Scientist: The target is the Hemophilus-specific protein from Mannheimia, possibly just one domain of it, and the binder is an antibody Fv.

Target sequence: MQMLKLYPTAEKVQLPFYKIYNHKTGETVIATETENGNDPILMEDFIWFEKIPTTKALLSETWESIGNRSKQGLLKRAYTQDFEKHLPDGKVEIYIAVNPHC

Starting VH and VL: VH: EVQLVQSGAEVKKPGESLKISCKGSGYNFTIYYIGWVRQMPGKGLEWMGDIDPKDSKTYYSEKFKVQVTISADKSISTAYLQWSSLKASDTAMYYCARFGSPDNYSDDYWGQGTLVTVSS VL: DIVMTQTPLSLSVTPGQPASISCRSSQSLGGKNRLDQLHWYLQKPGQSPQLLIYEALILEEGVPDRFSGSGSGTDFTLKISRVEAEDVGVYYCMQSIQSPYTFGQGTKVEIK

In silico complex, binder last:
């Protein structure tokens, strides 16, 4: 898998944009693929993600479902970094870091 | 599509009771808080309180805590704002709103407003 | 309760000129594990408030690119790069980091 480079931003955000949840540090940031700064966030090549399509209108419901699946043992989250990719027309993709083998 | 539809305008006299409604559709009503916002004529927006429709737990602004009652009936996806005894100072526009969630604010929705007029 | 203070309270702008609205909170609206919970609304005459910018920086889809948000912690700014006639109304900042949610006093923007 290719390394994804995401650049944190402190100014207005255009689509597509990413919301990145770092569970190791507790930080949440907004980032883009377009370079706007000096310190990209590097997603490691070997991190496994489950992609979960959703919409802005259903985003909170989708996160609740993810939490329930994890509590039930049906989703084996790694709790490293998760992210949302926000797309035009209210489309959102959630990428959940997962353990590659149980 | 997500919609919040409020009950119609009300003209009341001081001392009368009133219950206005806000019906949510197009989403799971029990997941999102419903808030009430007052706008007195020519004034700004004031958050009055909100309710978690899942368990009917309510949170009030201290200013409104004893003046109004916020409730919900999740079986019909409806939130309510209620006065037991209206005052002329209750004359205002009242909005319900589904605010964005704490971790993902993007997608709030507002009702069309309910104008309440209280006069002698 | 978190106090939200907007300045100016009124703004009269020549069409095509920039405008800037400040919002200051009595407490931090963000942190390490949470984006700033500061949102900007526009209430056009006779309408419900509409979300323009959320979490300080993010433009709501469909909002013109001339709007931008900046700031963090306790100091936030809404900018309009070139004010147009359709931008007339009252702008509010609002915090959602804790109950009770609170609004700024509003900034009335008019065309002169």
């Amino acid at each position: 898998m290719q390394m994804l480079k995401l650049y944190p931003t402190a100014e207005k955000v255009q689509l597509p944009f990413y919301k990145i949840y770092n569970h190791k540090t507790g930080e949440t940031v907004i980032a883009t693929e377009t370079e706007n700064g000096n310190d990209p966030i590097l997603m490691e090549d070997f991190i496994w993600f489950e992609k979960i399509p959703t919409t802005k209108a259903l985003l909170s419901e989708t996160w609740e479902s993810i939490g329930n699946r994890s509590k039930q043992g049906l989703l084996k989250r790694a709790y490293t970094q998760d992210f949302e990719k926000h797309l035009p027309d209210g489309k959102v993709e959630i990428y959940i870091a997962v353990n590659p083998h149980c | 599509e997500v919609q919040l539809v409020q009950s119609g305008a009300e003209v009341k006299k001081p001392g009368e009771s009133l219950k206005i409604s806000c019906k949510g559709s197009g989403y799971n009503f029990t997941i999102y808080y419903i808030g009430w916002v007052r706008q007195m004529p020519g004034k700004g927006l004031e958050w009055m309180g909100d309710i978690d429709p899942k368990d009917s737990k309510t949170y009030y602004s201290e200013k409104f805590k004893v003046q109004v009652t916020i409730s919900a009936d999740k079986s019909i996806s409806t939130a309510y704002l209620q006065w037991s005894s209206l005052k002329a100072s209750d004359t205002a526009m009242y909005y319900c709103a589904r605010f964005g969630s704490p971790d993902n604010y993007s997608d709030d929705y507002w009702g069309q407003g309910t104008l309440v007029t209280v006069s002698s | 309760d978190i106090v939200m203070t907007q300045t100016p309270l009124s703004l009269s702008v020549t069409p095509g000129q920039p405008a800037s609205i400040s919002c200051r909170s009595s407490q931090s609206l963000g942190g390490k594990n949470r984006l700033d919970q500061l949102h900007w609304y526009l209430q056009k005459p006779g309408q419900s408030p509409q979300l323009l910018i959320y979490e300080a920086l993010i433009l709501e889809e469909g909002v013109p690119d001339r709007f931008s948000g900046s700031g963090s912690g306790t100091d936030f700014t809404l900018k309009i790069s070139r004010v147009e006639a359709e931008d007339v109304g009252v702008y509010y900042c609002m915090q959602s980091i804790q109950s009770p949610y609170t609004f700024g006093q509003g900034t009335k923007v008019e065309i002169k």

Where does the antibody sit?

Colleague: Every structure and binding effect here is computed, with nothing measured. VL lies against the target's strands and loops around Val13, Lys19 and Ile30, while VH meets the loop and helix running from Lys56 through Glu61. Numbering is sequential along each chain, and residues without a VH or VL label belong to the target.

Scientist: VL Gly30, in CDR-L1, makes no lasting contact with the target. What does Gly30Lys do?

Colleague: Predicted binding is stronger, and this mutant becomes the current lead. The lysine finds no steady partner either. Nearby, VL Asn33 gains a backbone hydrogen bond and packing with Thr28, and VL Arg34 meets Glu27, while VL Leu35 leaves Lys19 and Val29. Replacing a flexible glycine may settle the loop differently.

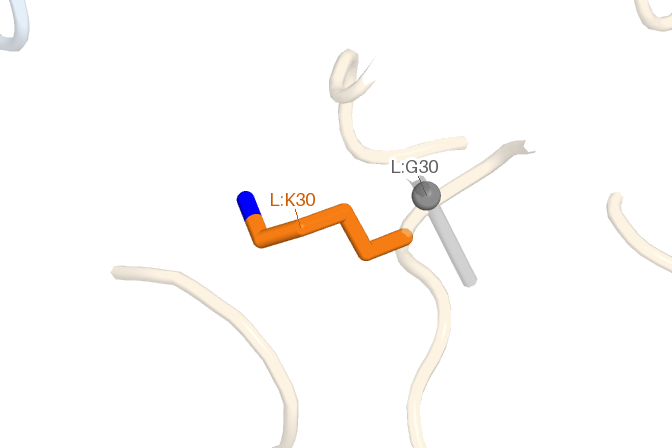
VL Gly30Lys has no target residue near enough to draw, in a scheme where old side chains are gray, new ones orange and target residues blue. Only one of the repeated predictions is pictured each time, with dashes for its possible hydrogen bonds; only those that persist from model to model count as bonds in the text.

Scientist: In CDR-L2, VL Leu57 rests against Ala10 and Glu11 and pairs its backbone with Val13. What about Leu57Glu?

Colleague: Computed binding goes down, so the current lead stands. Glutamate keeps the backbone bond and touches Val13, but loses Ala10 and Glu11. A carboxylate probably suits this partly nonpolar spot poorly, especially beside the acidic Glu11.

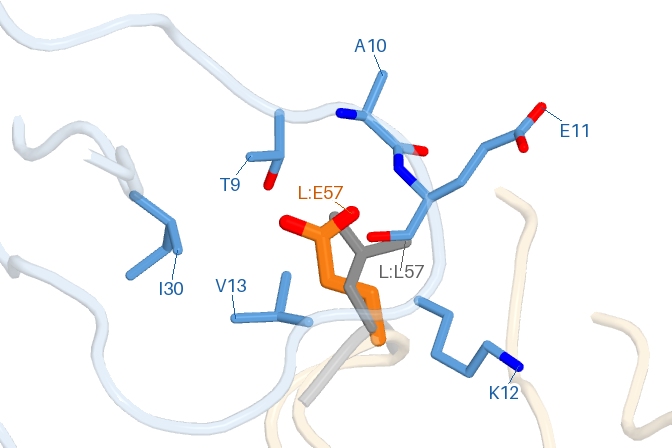
VL Leu57Glu is shown with target Ala10, Glu11, Val13 and Ile30.

Scientist: And VL Leu57Ile, replacing that same leucine?

Colleague: It is superior by the score and joins the current lead. Isoleucine preserves the leucine's contacts and adds packing against Val13. Its beta-branched shape favors an extended backbone, which may suit the pairing with the target.

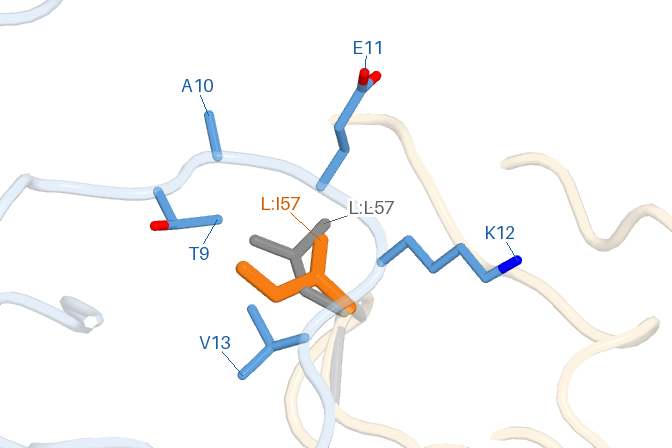
VL Leu57Ile is shown with target residues Thr9 through Val13.

Scientist: VH Tyr27 in CDR-H1 grazes Leu58 and Glu61, and VH Asn104 in CDR-H3 hydrogen-bonds to Lys19, Tyr21 and Glu84. How does VH Tyr27Leu + VH Asn104Gln fare?

Colleague: Predicted binding is about the same, and neither is kept. The leucine has no stable contact, and the glutamine trades those hydrogen bonds for packing on Leu59. Elsewhere, VL Ile57 reaches Ile30 and VH Arg98 loses its bond to the Ala57 backbone. Gains and losses may cancel.

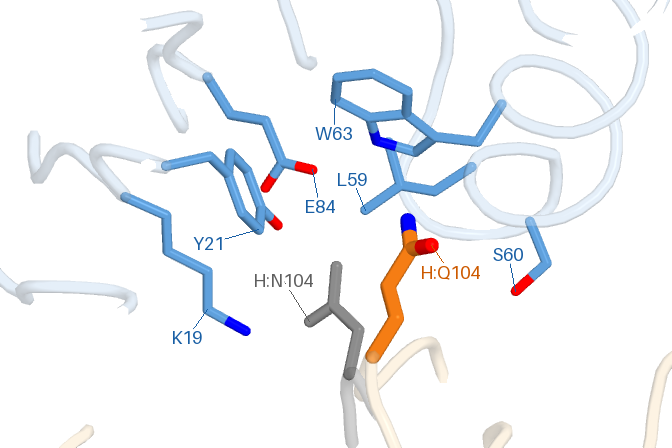
VH Asn104Gln appears with target Lys19, Tyr21, Leu59 and Glu84.

Scientist: VL Asn33 lies against Thr28, backbone bonded to backbone, and VL Glu60 forms a salt bridge with Lys56. What happens with VL Asn33Ser + VL Glu60Arg?

Colleague: Computed binding goes down sharply, and the pair is dropped. Serine retains only the backbone bond, while arginine puts a positive charge beside Lys56. Hydrogen bonds from VH to Ala57 and Glu84 also disappear. Turning attraction into repulsion is the likeliest cause, though neither mutation is tested alone.

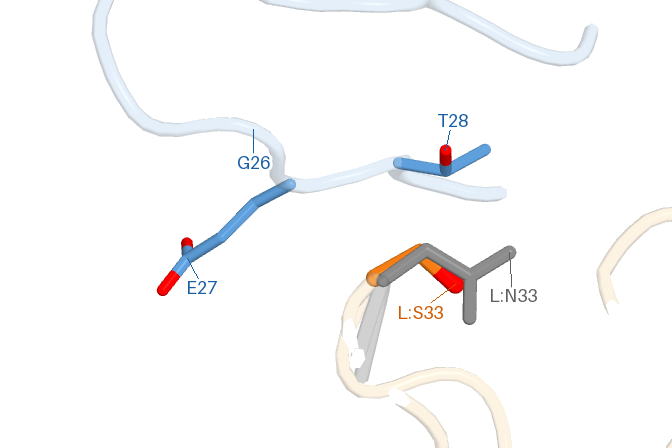
VL Asn33Ser appears with target Gly26, Glu27 and Thr28.

Scientist: In CDR-L1, VL Arg34 contacts Glu27, and VL Leu35 sits on Thr28 and Ile30. What of VL Arg34Tyr + VL Leu35His?

Colleague: That mutant is far inferior to the current lead by the score. Tyrosine only brushes Thr28, histidine holds just Ile30, and VL Asn33 loses its grip on Thr28. Together the mutations seem to loosen the loop from this target strand.

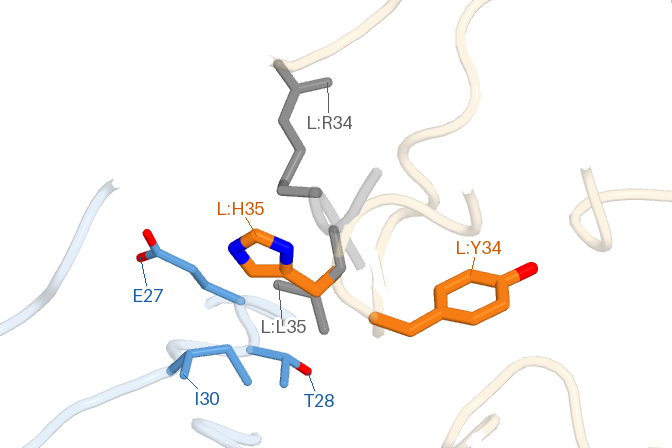
VL Arg34Tyr + VL Leu35His is shown with target Glu27, Thr28 and Ile30.

Scientist: VH Ser106, in CDR-H3, touches Lys56 and hydrogen-bonds to it through the backbone. What does Ser106Arg give?

Colleague: Expected affinity is essentially unchanged, so serine stays. Arginine packs against Ser60 and hydrogen-bonds to it, while VH Asn104 lets go of Lys19 and Glu84. It looks like an even exchange.

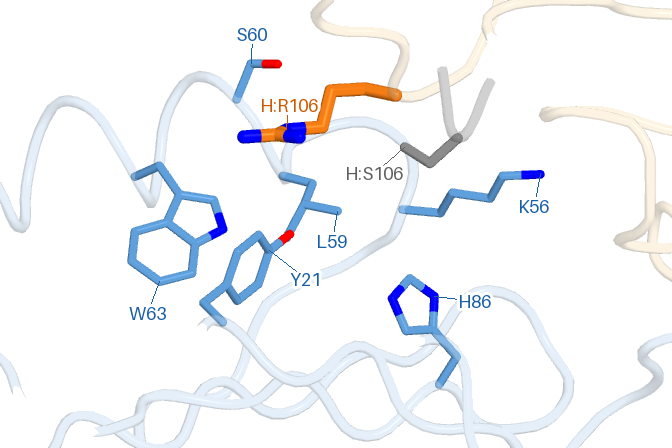
VH Ser106Arg is drawn with target Lys56, Leu59, Ser60 and Trp63.

Scientist: VL Glu55, in CDR-L2, makes a salt bridge with Lys19. How about Glu55Trp?

Colleague: Predicted binding is much weaker, and glutamate remains. The ring lies against Lys19 and Ile30, and the backbone of VH Asp103 picks up Lys19, but the salt bridge is gone. Those new contacts apparently cannot replace a negative partner for the lysine.

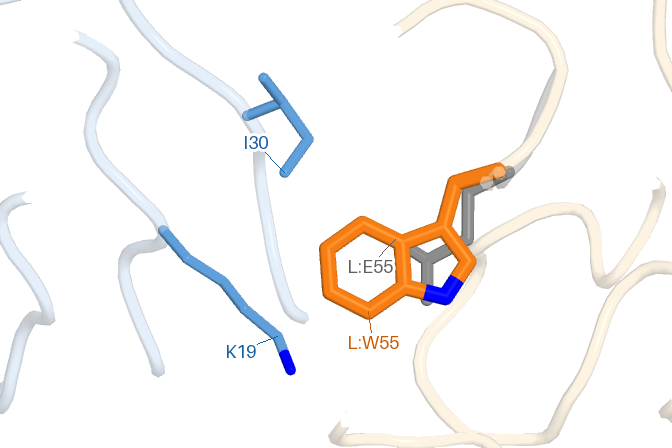
VL Glu55Trp is drawn with target Lys19 and Ile30.

Scientist: VL Ile58 nestles against Val13, Phe17 and Ile30. What does Ile58Leu do?

Colleague: It is expected to reduce affinity and is not kept. Leucine touches the same hydrophobic patch, and VL Arg34 even gains a salt bridge to Glu27, although VL Leu59 slips off Gln14. The contacts don't clearly explain the result; isoleucine's shape may simply fit better.

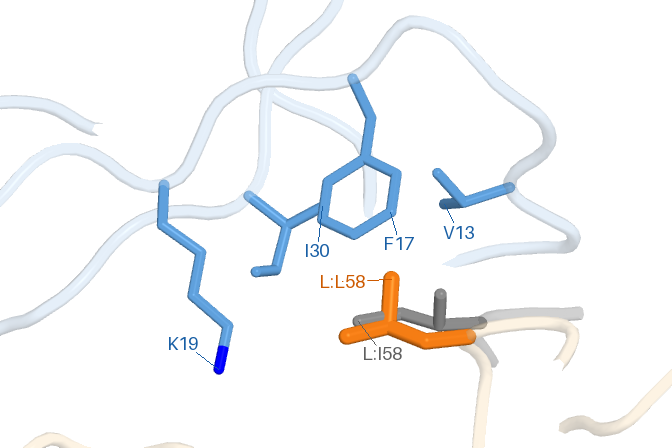
VL Ile58Leu is shown with target Val13, Phe17, Lys19 and Ile30.

Scientist: VH Tyr32, in CDR-H1, hydrogen-bonds to the Ala57 backbone and leans on Ser60 and Glu61. And Tyr32Trp?

Colleague: Computed binding goes down, so tyrosine stays. Tryptophan keeps only Ser60, and VH Arg98 also loses its bond to Ala57. The bulkier ring, lacking a hydroxyl, probably fits the start of this helix less well.

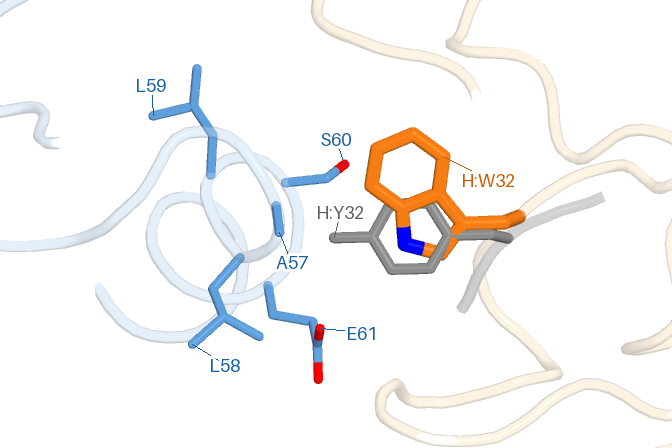
VH Tyr32Trp appears with target residues Ala57 through Glu61.

Scientist: VL Leu59 pairs its backbone with Val13 and touches Gln14. What comes of Leu59Trp?

Colleague: By the score it is inferior to the current lead. Tryptophan spreads over Lys12, Val13 and Gln14, and VH Lys54 gains a salt bridge to Glu64, but the backbone bond to Val13 is lost. That pairing may matter more than added surface.

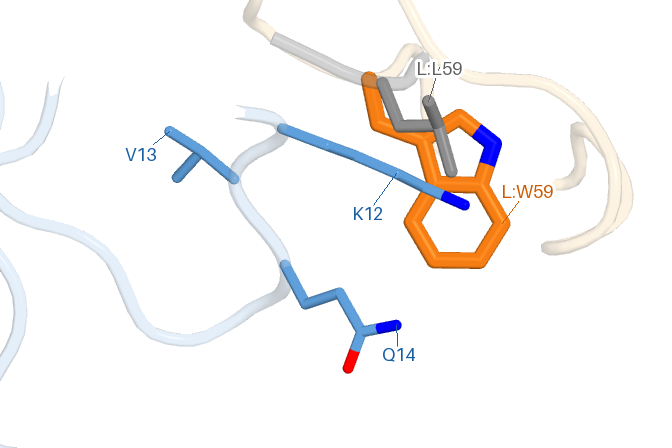
VL Leu59Trp appears with target Lys12, Val13 and Gln14.

Scientist: VH Asn28 touches Glu61 and bonds to it through the backbone, while VH Asn104 bonds to Lys19, Tyr21 and Glu84. What about VH Asn28Tyr + VH Asn104Asp?

Colleague: Predicted binding is weaker, and both are left behind. Tyrosine keeps the Glu61 contacts. Aspartate forms a salt bridge with Lys19 but gives up the other bonds and sits near the negative Glu84. Repulsion there is plausible, though the tyrosine could also contribute.

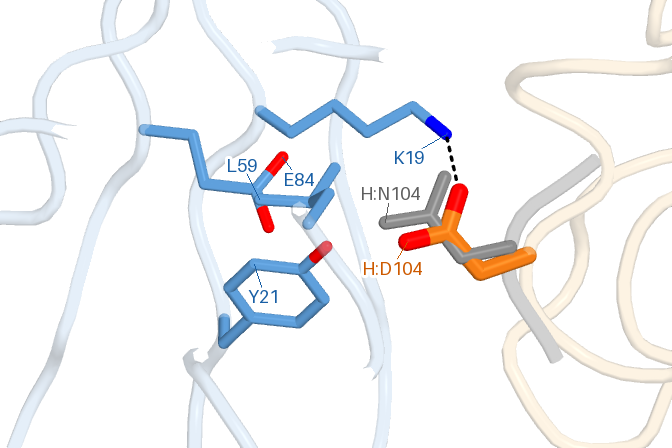
VH Asn104Asp is drawn with target Lys19, Tyr21, Leu59 and Glu84.

Scientist: VH Tyr109 rests on Ala57. VL Glu61 contacts Leu15 and Pro88 and hydrogen-bonds to the backbone of Asp89 and Gly90, close to Asp89's like charge. How does VH Tyr109Trp + VL Glu61Asn do?

Colleague: The pair is expected to reduce affinity, so the current lead holds. Tryptophan still meets Ala57, but asparagine abandons the glutamate's partners for Lys56. Losing that anchor probably costs more than easing the repulsion returns, although the two mutations aren't separated.

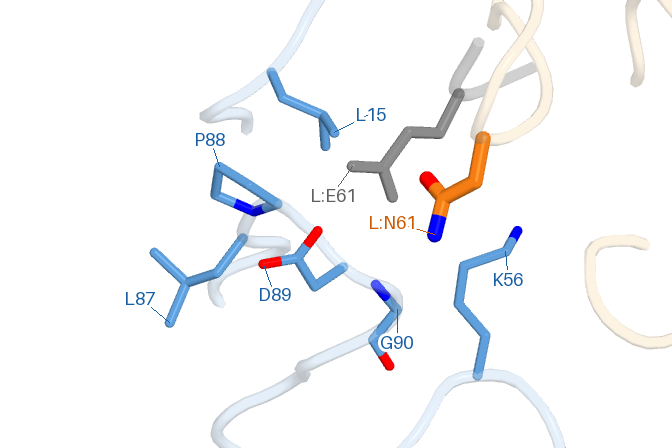
VL Glu61Asn is drawn with target Leu15, Lys56, Pro88, Asp89 and Gly90.

Scientist: Returning to VH Asn28, with its packing and backbone bond to Glu61, what does Asn28Lys do?

Colleague: Computed binding stays about level, and asparagine is retained. Lysine touches Glu61 without the hydrogen bond, and no salt bridge forms despite the opposite charges. That bond may contribute little.

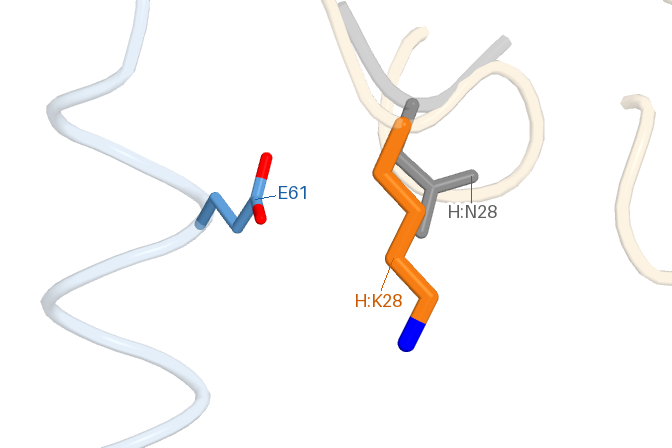
VH Asn28Lys is shown with target Glu61.

Scientist: VH Lys54, in CDR-H2, only skims Glu64, and VL Leu29 has no persistent target contact. What about VH Lys54Arg + VL Leu29Val?

Colleague: Computed binding goes up, and both enter the current lead. Arginine forms a salt bridge with Glu64, valine still has no steady partner, and VL Ile57 gains packing on Ile30. Arginine's longer reach is a likely reason, but an indirect effect of the valine cannot be excluded.

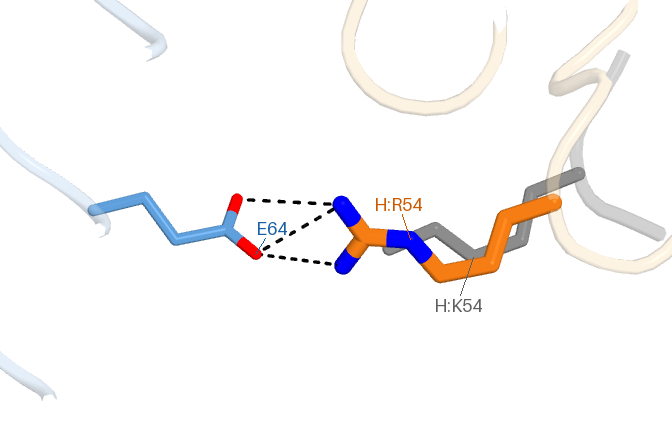
VH Lys54Arg is shown with target Glu64.

Scientist: VH Ile31 sits against Glu61, and VH Asp108 has no regular target partner. What happens with VH Ile31Val + VH Asp108Leu?

Colleague: The mutant is comparable by the score and is not adopted. Valine keeps the Glu61 contact, and leucine makes no lasting one. VH Val2 gains packing on Ala57 and VH Tyr32 a hydrogen bond to Glu61, perhaps offsetting VH Asn104's loss of Lys19, Tyr21 and Glu84.

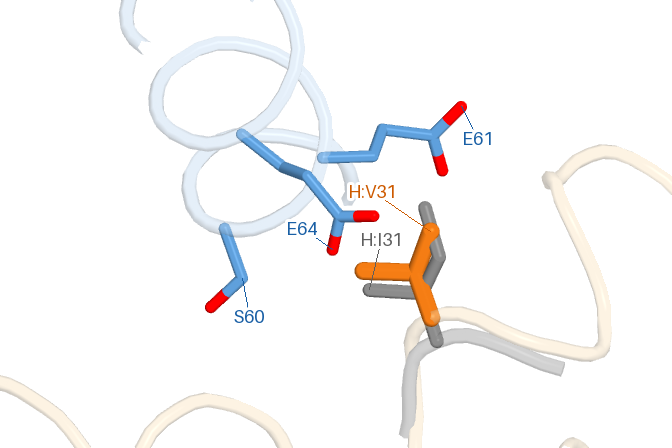
VH Ile31Val appears with target Ser60, Glu61 and Glu64.

Scientist: Which design comes out best overall?

Colleague: The one carrying VH Lys54Arg + VL Leu29Val + VL Gly30Lys + VL Leu57Ile. Its predicted binding is much stronger than the starting design's, and its interface is modelled with confidence.

Final VH and VL: VH: EVQLVQSGAEVKKPGESLKISCKGSGYNFTIYYIGWVRQMPGKGLEWMGDIDPRDSKTYYSEKFKVQVTISADKSISTAYLQWSSLKASDTAMYYCARFGSPDNYSDDYWGQGTLVTVSS VL: DIVMTQTPLSLSVTPGQPASISCRSSQSVKGKNRLDQLHWYLQKPGQSPQLLIYEAIILEEGVPDRFSGSGSGTDFTLKISRVEAEDVGVYYCMQSIQSPYTFGQGTKVEIK

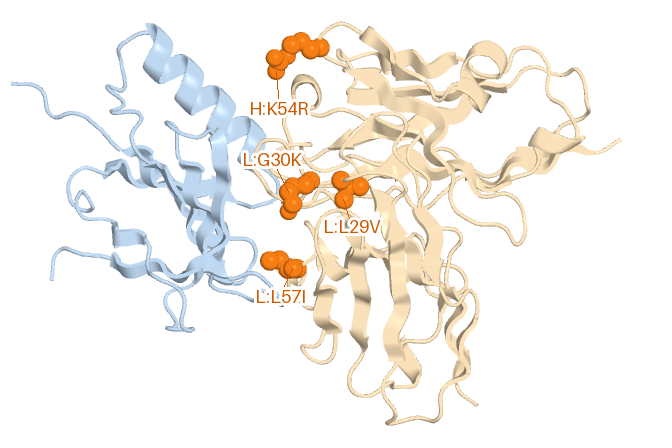
The whole final complex shows the target in pale blue and the binder in pale orange, with side chains that differ from the start as orange spheres.

Scientist: So what does this target want from a binder?

Colleague: The predictions favor a CDR-L2 that pairs its backbone with Val13 and covers the neighboring surface with aliphatic side chains: isoleucine at VL 57 and 58, and leucine at VL 59. Around them they favor glutamates, with VL Glu55 facing Lys19 and, on evidence from paired mutations, VL Glu60 facing Lys56 and VL Glu61 holding the Asp89 and Gly90 backbone. CDR-L1 does best lying along Glu27 and Thr28, with lysine preferred to glycine at VL 30.

On the helical side, they favor VH Tyr32 bonded to the Ala57 backbone, and probably VH Arg54 opposite Glu64. The hydrogen bonds of VH Asn104 appear more exchangeable.

The predictions argue against placing like charges beside Glu11, Lys56 or Glu84, and against tryptophans that displace a salt bridge or a hydrogen bond to the target's backbone.